Engineer: The target is the A-factor receptor protein from Streptomyces: MAQQERAIRTRRVILATAAEIFDERGYESTTIAEILERADVTKGALYFHFPSKEHLARGVLAAAVTTDGVRPQALKLQELIDIVLLLAYRLPREPVLSAALRMAIDPQSRRQFGTRWVDWTELLTALLKEAKERGEVCADVDETETARMLVCCWTGVQVVTEGLPGSYDLAGEIASLLRRFMPTIAEPGVMSRLTVSAERAAHLHDDMPAWRSETGESEFVGLTP

The starting binder is a 90-residue minibinder: SDEEEDDEELAELLKNPERKKQYFKRLKSIRDRIKELKENGLKSLAKRKDLAAKYVYLKQQLKFHEKMLNKVIDKLREKLGNDEVNEMLQ

A model of the two together, with the target as the first chain:
């Protein structure tokens, strides 16, 4: 029990530390020695969890698509909003998520590892189809084109927002995007029932410890020793 | 080089019989968990039109983790040979 909990924590520290350095220096310039020093772990512990630098990078990408922290809602569109908002709140606060996006944007990393944008598009398409079956989405909306556009817009907002002077408030910017985007797809009676705000994103994040206690970590974290 | 250093450290880990045994036990556990999620998770969700997003998410995650596992196994086959890896993963 305690030894398993320590191993999980060690793996998380190693992955987060690698992600921080990937963000700072890029994948190619990052060394295992730097990761060991900053994470304060032994070489044996690192290689047991991650047999290569490439495996660390793919571990970062494994975490890049997530629905963690999103509870069932009366409206499926609210679940979609919550996924998108919570990701925006978490990304500047979690090195693994930040590094995953930077690896997708950087041409060299993108060529080597690919991106998760297709996976996001497919996931959001499935959510939109569920929402349409429930009468929440207008009949003339194309789910795949809408999902692709949302991924494009979300990514563009992130890239631009990171480069703007002043405070970096991605959740606020994404909430603003969603308030403009959702009326183009939601049935009118549904639109008034949706909550789209940076404040909601913060509440979802504050609730994540309780969510994890009730559901556990992602079932894919259980693919670790 | 990074690849050379990784190869050296993996080879060092595999020299110790107890560490090697633990390493393969972990890989078997991951493989078995992926198989379980495919059989119990994906098959169950495949017929649930109301859970299409959960099906897509699970399928994507399993594909990604299986690819990661297979890359590690392929590297081990290069170092130890197919027969030994097959035996250790049995």
């Amino acid at each position: 029990m305690a030894q398993q909990e320590r191993a999980i924590r060690t793996r998380r520290v190693i992955l987060a530390t690698a992600a921080e350095i990937f963000d700072e220096r890029g994948y190619e310039s990052t060394t295992i020695a730097e990761i060991l020093e900053r994470a304060d772990v032994t070489k044996g512990a690192l290689y047991f969890h991650f047999p290569s630098k490439e495996h660390l990078a793919r571990g970062v990408l494994a975490a890049a698509v997530t629905t963690d922290g999103v509870r069932p809602q009366a409206l499926k569109l609210q679940e979609l909003i919550d996924i998108v908002l919570l990701l925006a709140y978490r990304l500047p606060r979690e090195p693994v998520l930040s590094a995953a996006l930077r690896m997708a944007i950087d041409p060299q990393s993108r060529r080597q590892f690919g991106t998760r944008w297709v996976d996001w598009t497919e996931l959001l398409t499935a959510l939109l189809k569920e929402a349409k079956e429930r009468g929440e989405v207008c009949a003339d909306v194309d789910e795949t084109e809408t999902a692709r556009m949302l991924v494009c817009c979300w990514t563009g907002v992130q890239v631009v927002t990171e480069g703007l002077p002043g405070s970096y408030d991605l959740a606020g910017e994404i909430a603003s995007l969603l308030r403009r985007f959702m009326p183009t797809i939601a049935e009118p009676g549904v639109m008034s029932r949706l909550t789209v705000s940076a404040e909601r994103a913060a509440h979802l994040h504050d609730d994540m410890p309780a969510w994890r206690s009730e559901t556990g970590e992602s079932e894919f974290v259980g693919l670790t020793p | 080089s990074d690849e050379e250093e990784d190869d050296e450290e993996l080879a060092e880990l595999l020299k110790n019989p107890e560490r090697k045994k633990q390493y393969f036990k972990r890989l078997k556990s991951i493989r078995d968990r992926i198989k379980e999620l495919k059989e119990n998770g994906l098959k169950s969700l495949a017929k649930r039109k109301d859970l299409a997003a959960k099906y897509v998410y699970l399928k994507q995650q399993l594909k990604f983790h299986e690819k990661m596992l297979n890359k590690v196994i392929d590297k081990l086959r290069e170092k130890l040979g197919n027969d030994e890896v097959n035996e250790m993963l049995q």

Where do they meet?

Analyst: Binder helices 1 and 2 lie against target Y47 and F48, with helix 2 also reaching target L223. Helix 3 runs past target R58, A62, F220 and the stretch from R116 to E130. Nothing here has been assayed: the structures and all effects on binding are model predictions. Each mutant is compared with the baseline, the best design so far.

Engineer: What do A53→I and F64→L do in binder helix 3?

Analyst: They bring a large predicted loss, with no reliable pose. Binder A53 sits against target A126 and L127, and F64 against target L61, A62 and R116. Either added branching or the missing ring could be responsible.

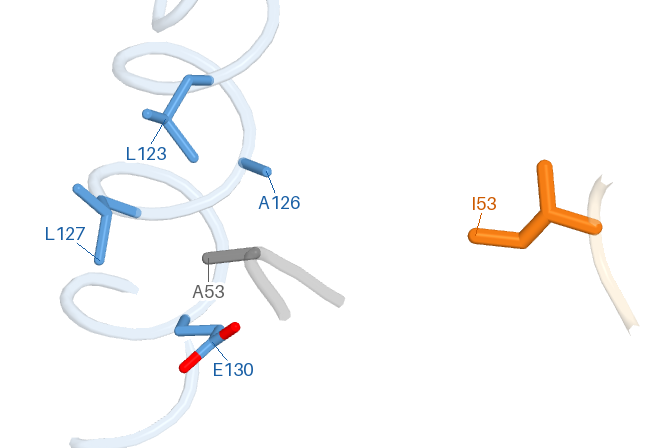
A53→I overlaid on the baseline pose near target A126, L127 and E130, with the old side chain gray, the new one orange and target residues blue. Here and below, any dashes link polar atoms that lie close in one sampled model; the description keeps to bonds found in a majority of the models.

Engineer: And R33→M in helix 2, with K49→R in the loop?

Analyst: The mutant is far inferior by the score, and its placement is uncertain. In the baseline, binder R33 touches target L223 and K49 pairs with target E133. Methionine can still pack and arginine stays positive, so those contacts offer no clear explanation.

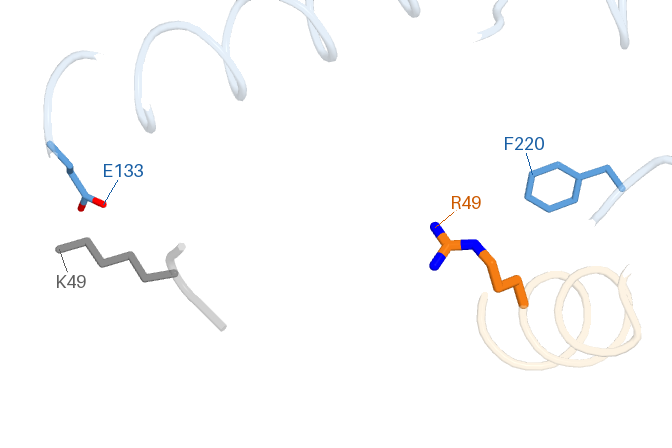
K49→R overlaid on the baseline pose near target E133 and F220.

Engineer: What about Q22→E with L58→R?

Analyst: Predicted affinity is lower. Binder position 22 only grazes target F48 either way. Binder R58 keeps leucine's contact with target F220 and adds a salt bridge to target E219, but binder L13 leaves target F48. A new charge pair does not guarantee a gain.

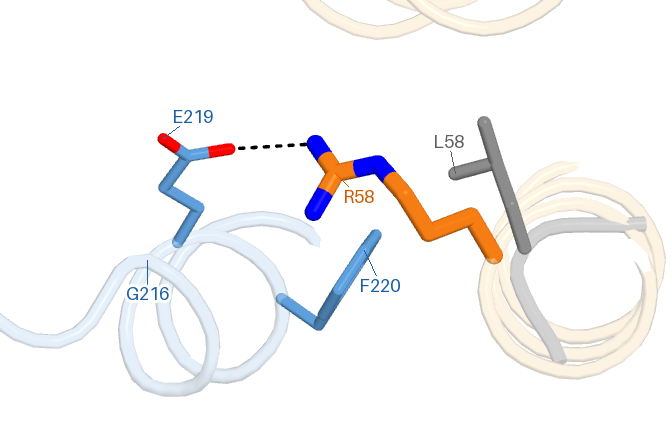
L58→R with target E219 and F220.

Engineer: How does F64→Y fare alone?

Analyst: The modelled interface deteriorates sharply. The ring keeps target A62 but trades L61 and R116 for R58, and binder Q61 loses its hydrogen bond to target R116. The added hydroxyl probably fits poorly in a spot suited to a nonpolar ring.

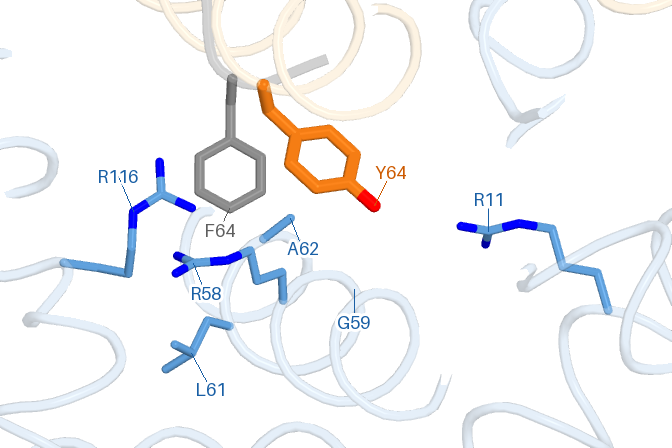
F64→Y with target R58, L61, A62 and R116.

Engineer: What happens with I34→V and M68→K?

Analyst: They are predicted to impair binding severely, leaving no dependable pose. Valine shortens a side chain that reaches target L223. Lysine puts positive charge where methionine lies against target H55 and R58, so repulsion is plausible, though untested separately.

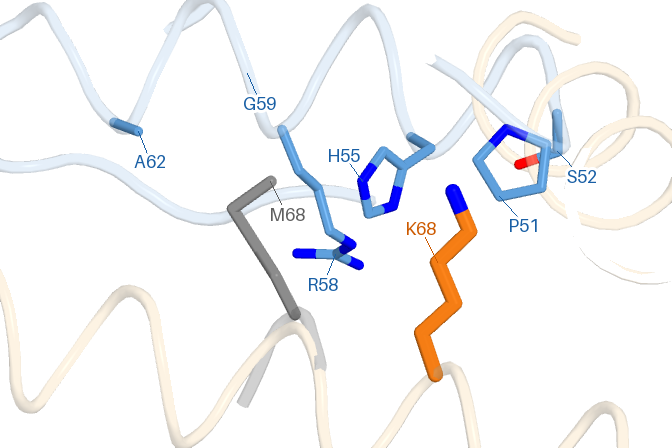
M68→K overlaid on the baseline pose near target H55 and R58.

Engineer: And the neighbours K59→R and Q60→N?

Analyst: This is a predicted gain, and both enter the baseline. Binder K59 has no lasting target contact, whereas arginine forms a salt bridge with target E122. The shorter N60 still hydrogen-bonds to E122 and touches target D119, though the bond to D119's backbone goes. Pairing with this acidic patch may help, but the substitutions share the credit.

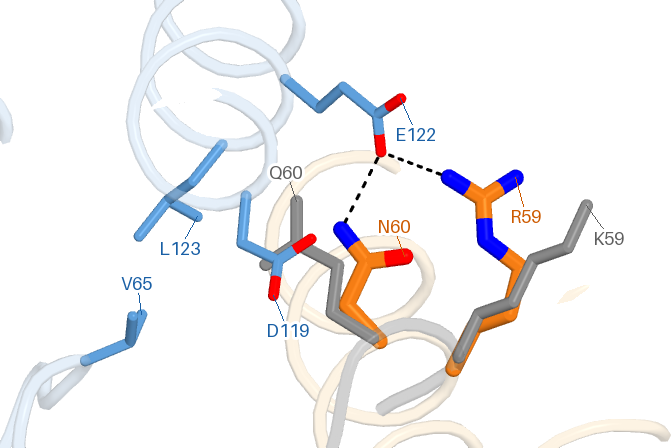
K59→R and Q60→N with target D119 and E122.

Engineer: What does H65→L do, further along helix 3?

Analyst: Predicted affinity falls steeply, and the binder cannot be placed with confidence. The histidine rests against target F220 and L223. Leucine might seem suited to such hydrophobic neighbours, so the flat ring or its hydrogen-bonding ability probably matters.

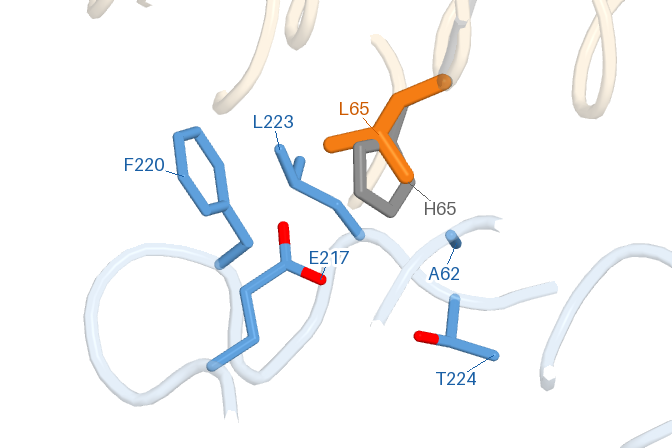
H65→L overlaid on the baseline pose near target F220 and L223.

Engineer: What about R33→Y with I34→S?

Analyst: The predicted loss is large, with no trustworthy pose. Both original side chains contact target L223 in the starting design, and small, polar serine would offer it little. However, neither position is ever changed alone.

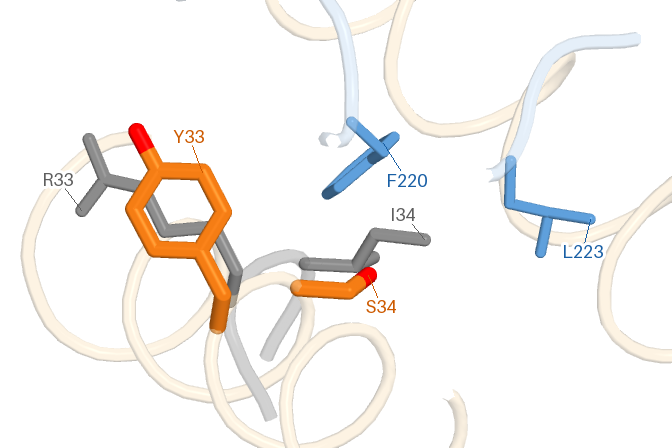
R33→Y and I34→S with target F220 and L223.

Engineer: And R19→Y, early in helix 2?

Analyst: The modelled interface improves, so tyrosine joins the baseline. Arginine merely brushes target G44. Tyrosine lies against target G44 and F48 and hydrogen-bonds to their backbones, while binder L13 shifts from F48 to G44. Glycine leaves the backbone exposed, which likely suits a flat ring with a polar tip.

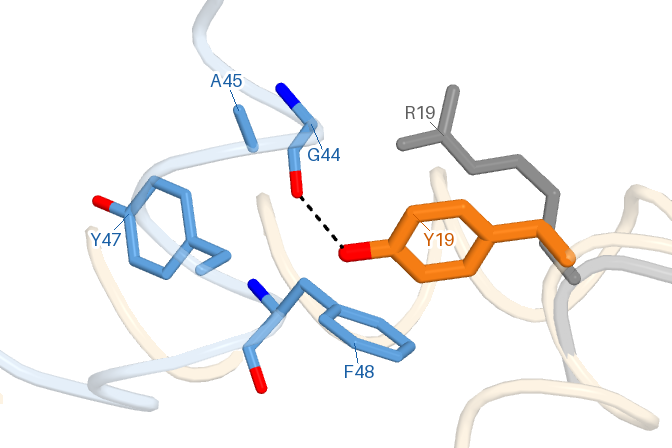
R19→Y with target G44 and F48.

Engineer: How do A52→G and Q61→E compare?

Analyst: They are about level by the score, so the baseline stays. Glycine keeps the backbone hydrogen bond to target E130 but loses the packing there. Glutamate gains a salt bridge with target R116, yet sits near negatively charged target D119. These effects may cancel.

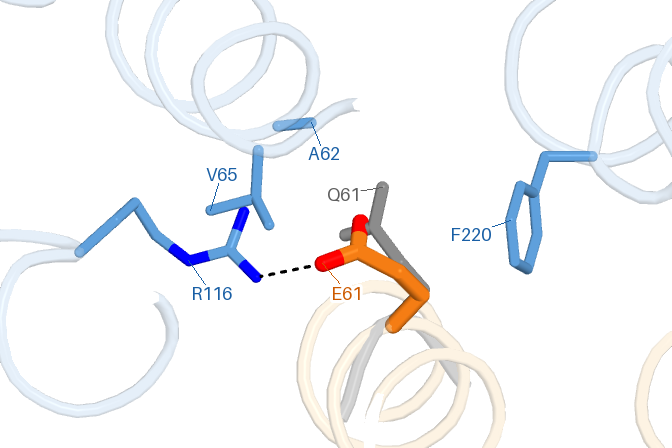
Q61→E with target A62, V65, R116 and F220.

Engineer: What does Y57→F do in helix 3?

Analyst: It is predicted to impair binding greatly, and no convincing pose emerges. The tyrosine nestles among target V65, T66, T67, L123 and F220. Only a hydroxyl is removed, and it has no evident hydrogen bond, so the contacts leave this unexplained.

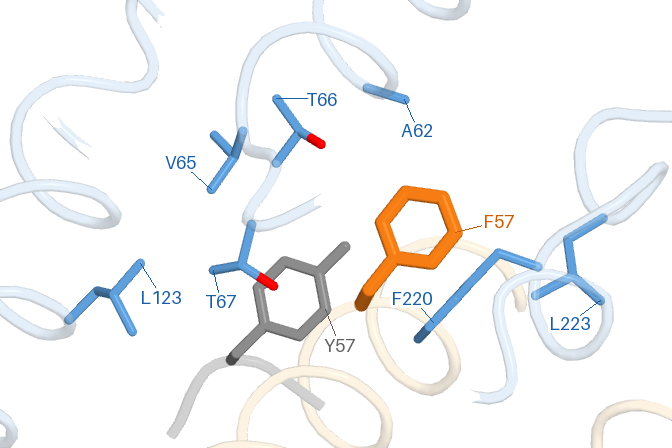
Y57→F overlaid on the baseline pose near target V65, T66, T67, L123 and F220.

Engineer: And D6→W in helix 1, with Y19→V?

Analyst: The mutant is inferior by the score. Tryptophan spreads over target I32, Y47, P51 and their neighbours, but loses aspartate's hydrogen bonds to target Y47 and K53. Valine gives up tyrosine's hold on target G44 and F48. The broader packing apparently fails to compensate.

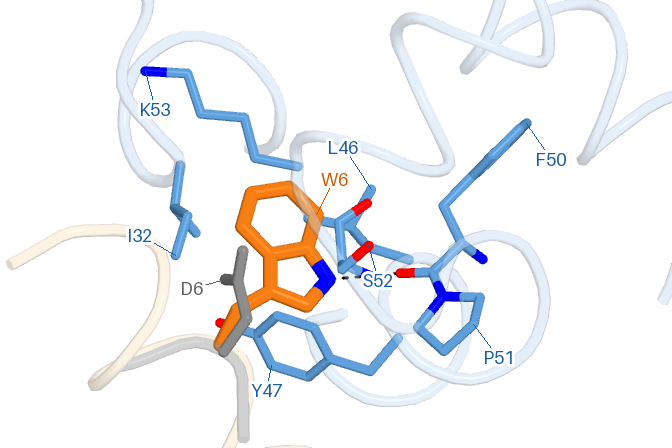
D6→W with target I32, Y47, P51 and K53.

Engineer: What about L13→E and M68→H?

Analyst: Predicted affinity is much lower. Binder E13 forms a salt bridge with target K43 but leaves G44, and binder D6 loses its contacts with target Y47. Histidine still touches target R58, as methionine does. Charge at position 13 may unsettle helix 1, though either substitution could contribute.

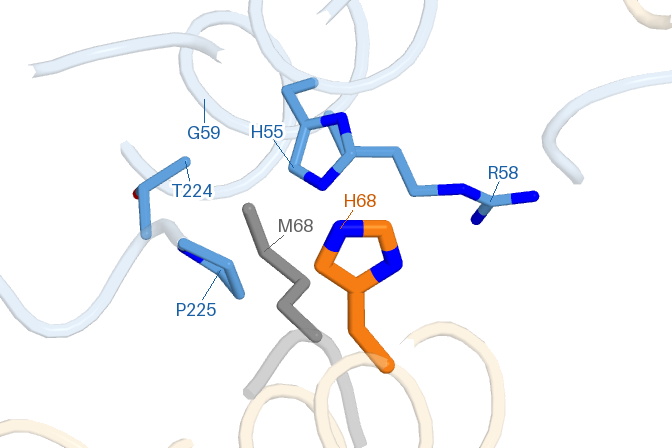
M68→H with target H55, R58 and P225.

Engineer: And K49→R together with R59→A?

Analyst: The modelled interface deteriorates badly, leaving the pose unresolved. Binder K49 now only skims target E130, while alanine cannot keep R59's salt bridge to target E122. That lost bridge is a plausible cause, but K49→R also appears in an earlier losing mutant.

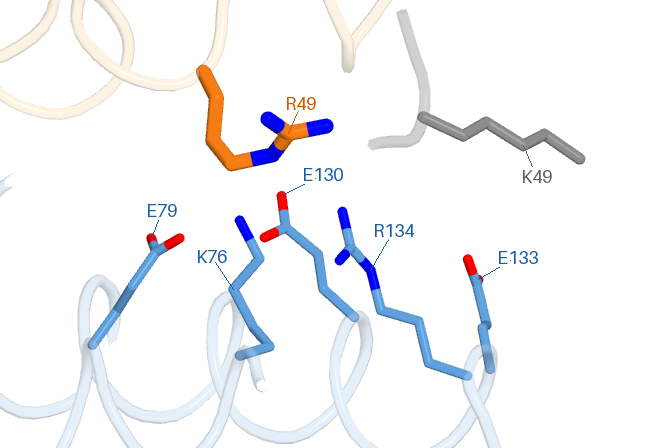
K49→R overlaid on the baseline pose near target E130 and E133.

Engineer: What happens when Y23→F accompanies Y57→F?

Analyst: The pair is predicted to improve binding, and both are carried forward. Binder F23 keeps target F48 and adds P51, a nonpolar surface that suits it. Binder F57 retains tyrosine's partners except target T67. Y57→F alone loses heavily on the same baseline, so its effect appears to depend on position 23. The contacts do not show why, and Y23→F is untested alone.

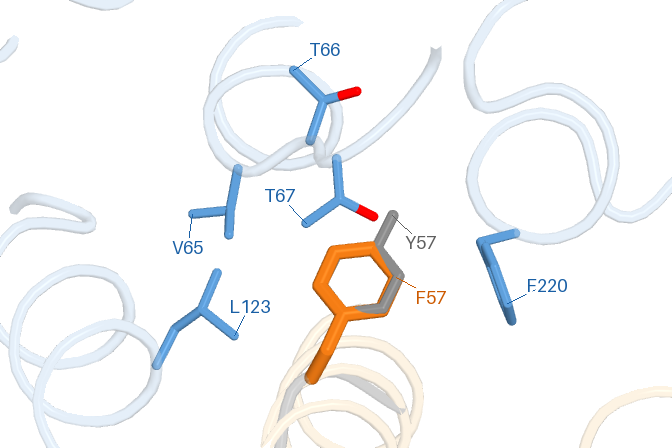
Y57→F with target V65, T66, T67, L123 and F220.

Engineer: How about R26→L with Q61→W?

Analyst: A large predicted loss follows, without a credible pose. Leucine removes a positive charge near target R11, but also arginine's hydrogen bond to target H49. Tryptophan puts bulk where glutamine hydrogen-bonds to target R116 and the A62 backbone. Crowding or lost polar contacts could be responsible.

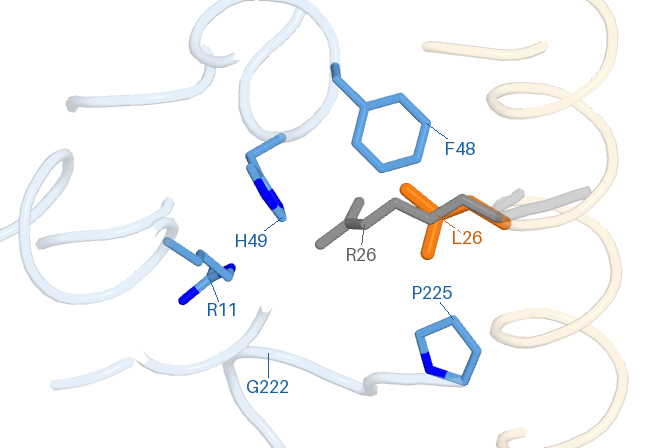
R26→L overlaid on the baseline pose near target R11, F48 and H49.

Engineer: And A53→Y?

Analyst: Predicted affinity is essentially unchanged, so the baseline keeps alanine. Tyrosine reaches target T67, I83 and L123 and hydrogen-bonds to target E79. It gives up target A126 and E130, however, and binder F57 loses target L123. Bulk can fit here, but seems only to exchange contacts.

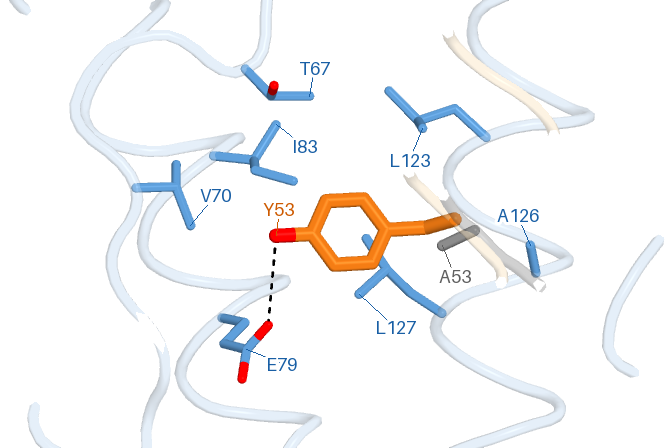
A53→Y with target T67, E79, I83, L123 and L127.

Engineer: Which design is best overall?

Analyst: The one carrying R19→Y, Y23→F, Y57→F, K59→R and Q60→N. It is far superior to the start by the score, and its interface is confidently predicted.

Its sequence is: SDEEEDDEELAELLKNPEYKKQFFKRLKSIRDRIKELKENGLKSLAKRKDLAAKYVFLRNQLKFHEKMLNKVIDKLREKLGNDEVNEMLQ

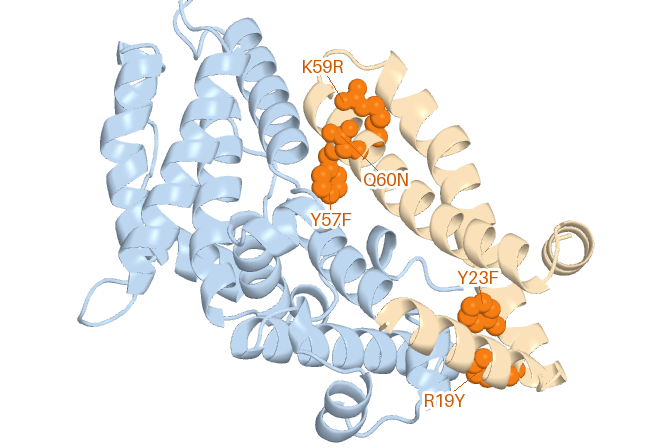
The final complex, with the target pale blue, the binder pale orange and side chains that differ from the start as orange spheres.

Engineer: What does this target want from a binder?

Analyst: The predictions favor rings at key positions. Binder Y19 covers target G44 and F48 and bonds to their backbones. Binder F64 fits against target L61 and A62, and H65 against target F220 and L223. Each of those preferences rests on a single substitution. Phenylalanines at binder 23 and 57 are favored together, facing target F48 and P51, and target V65, L123 and F220, respectively.

With less certainty, because the evidence comes from pairs, they favor binder R59 and N60 beside target E122, a modest polar side chain at binder 61 near target R116, and hydrophobic ones at binder 13, 34 and 68.

They argue against tyrosine at binder 64, leucine at 65, and removing the hydroxyl at 57 while 23 remains tyrosine. They also discourage adding salt bridges or bulk at the expense of existing packing and hydrogen bonds.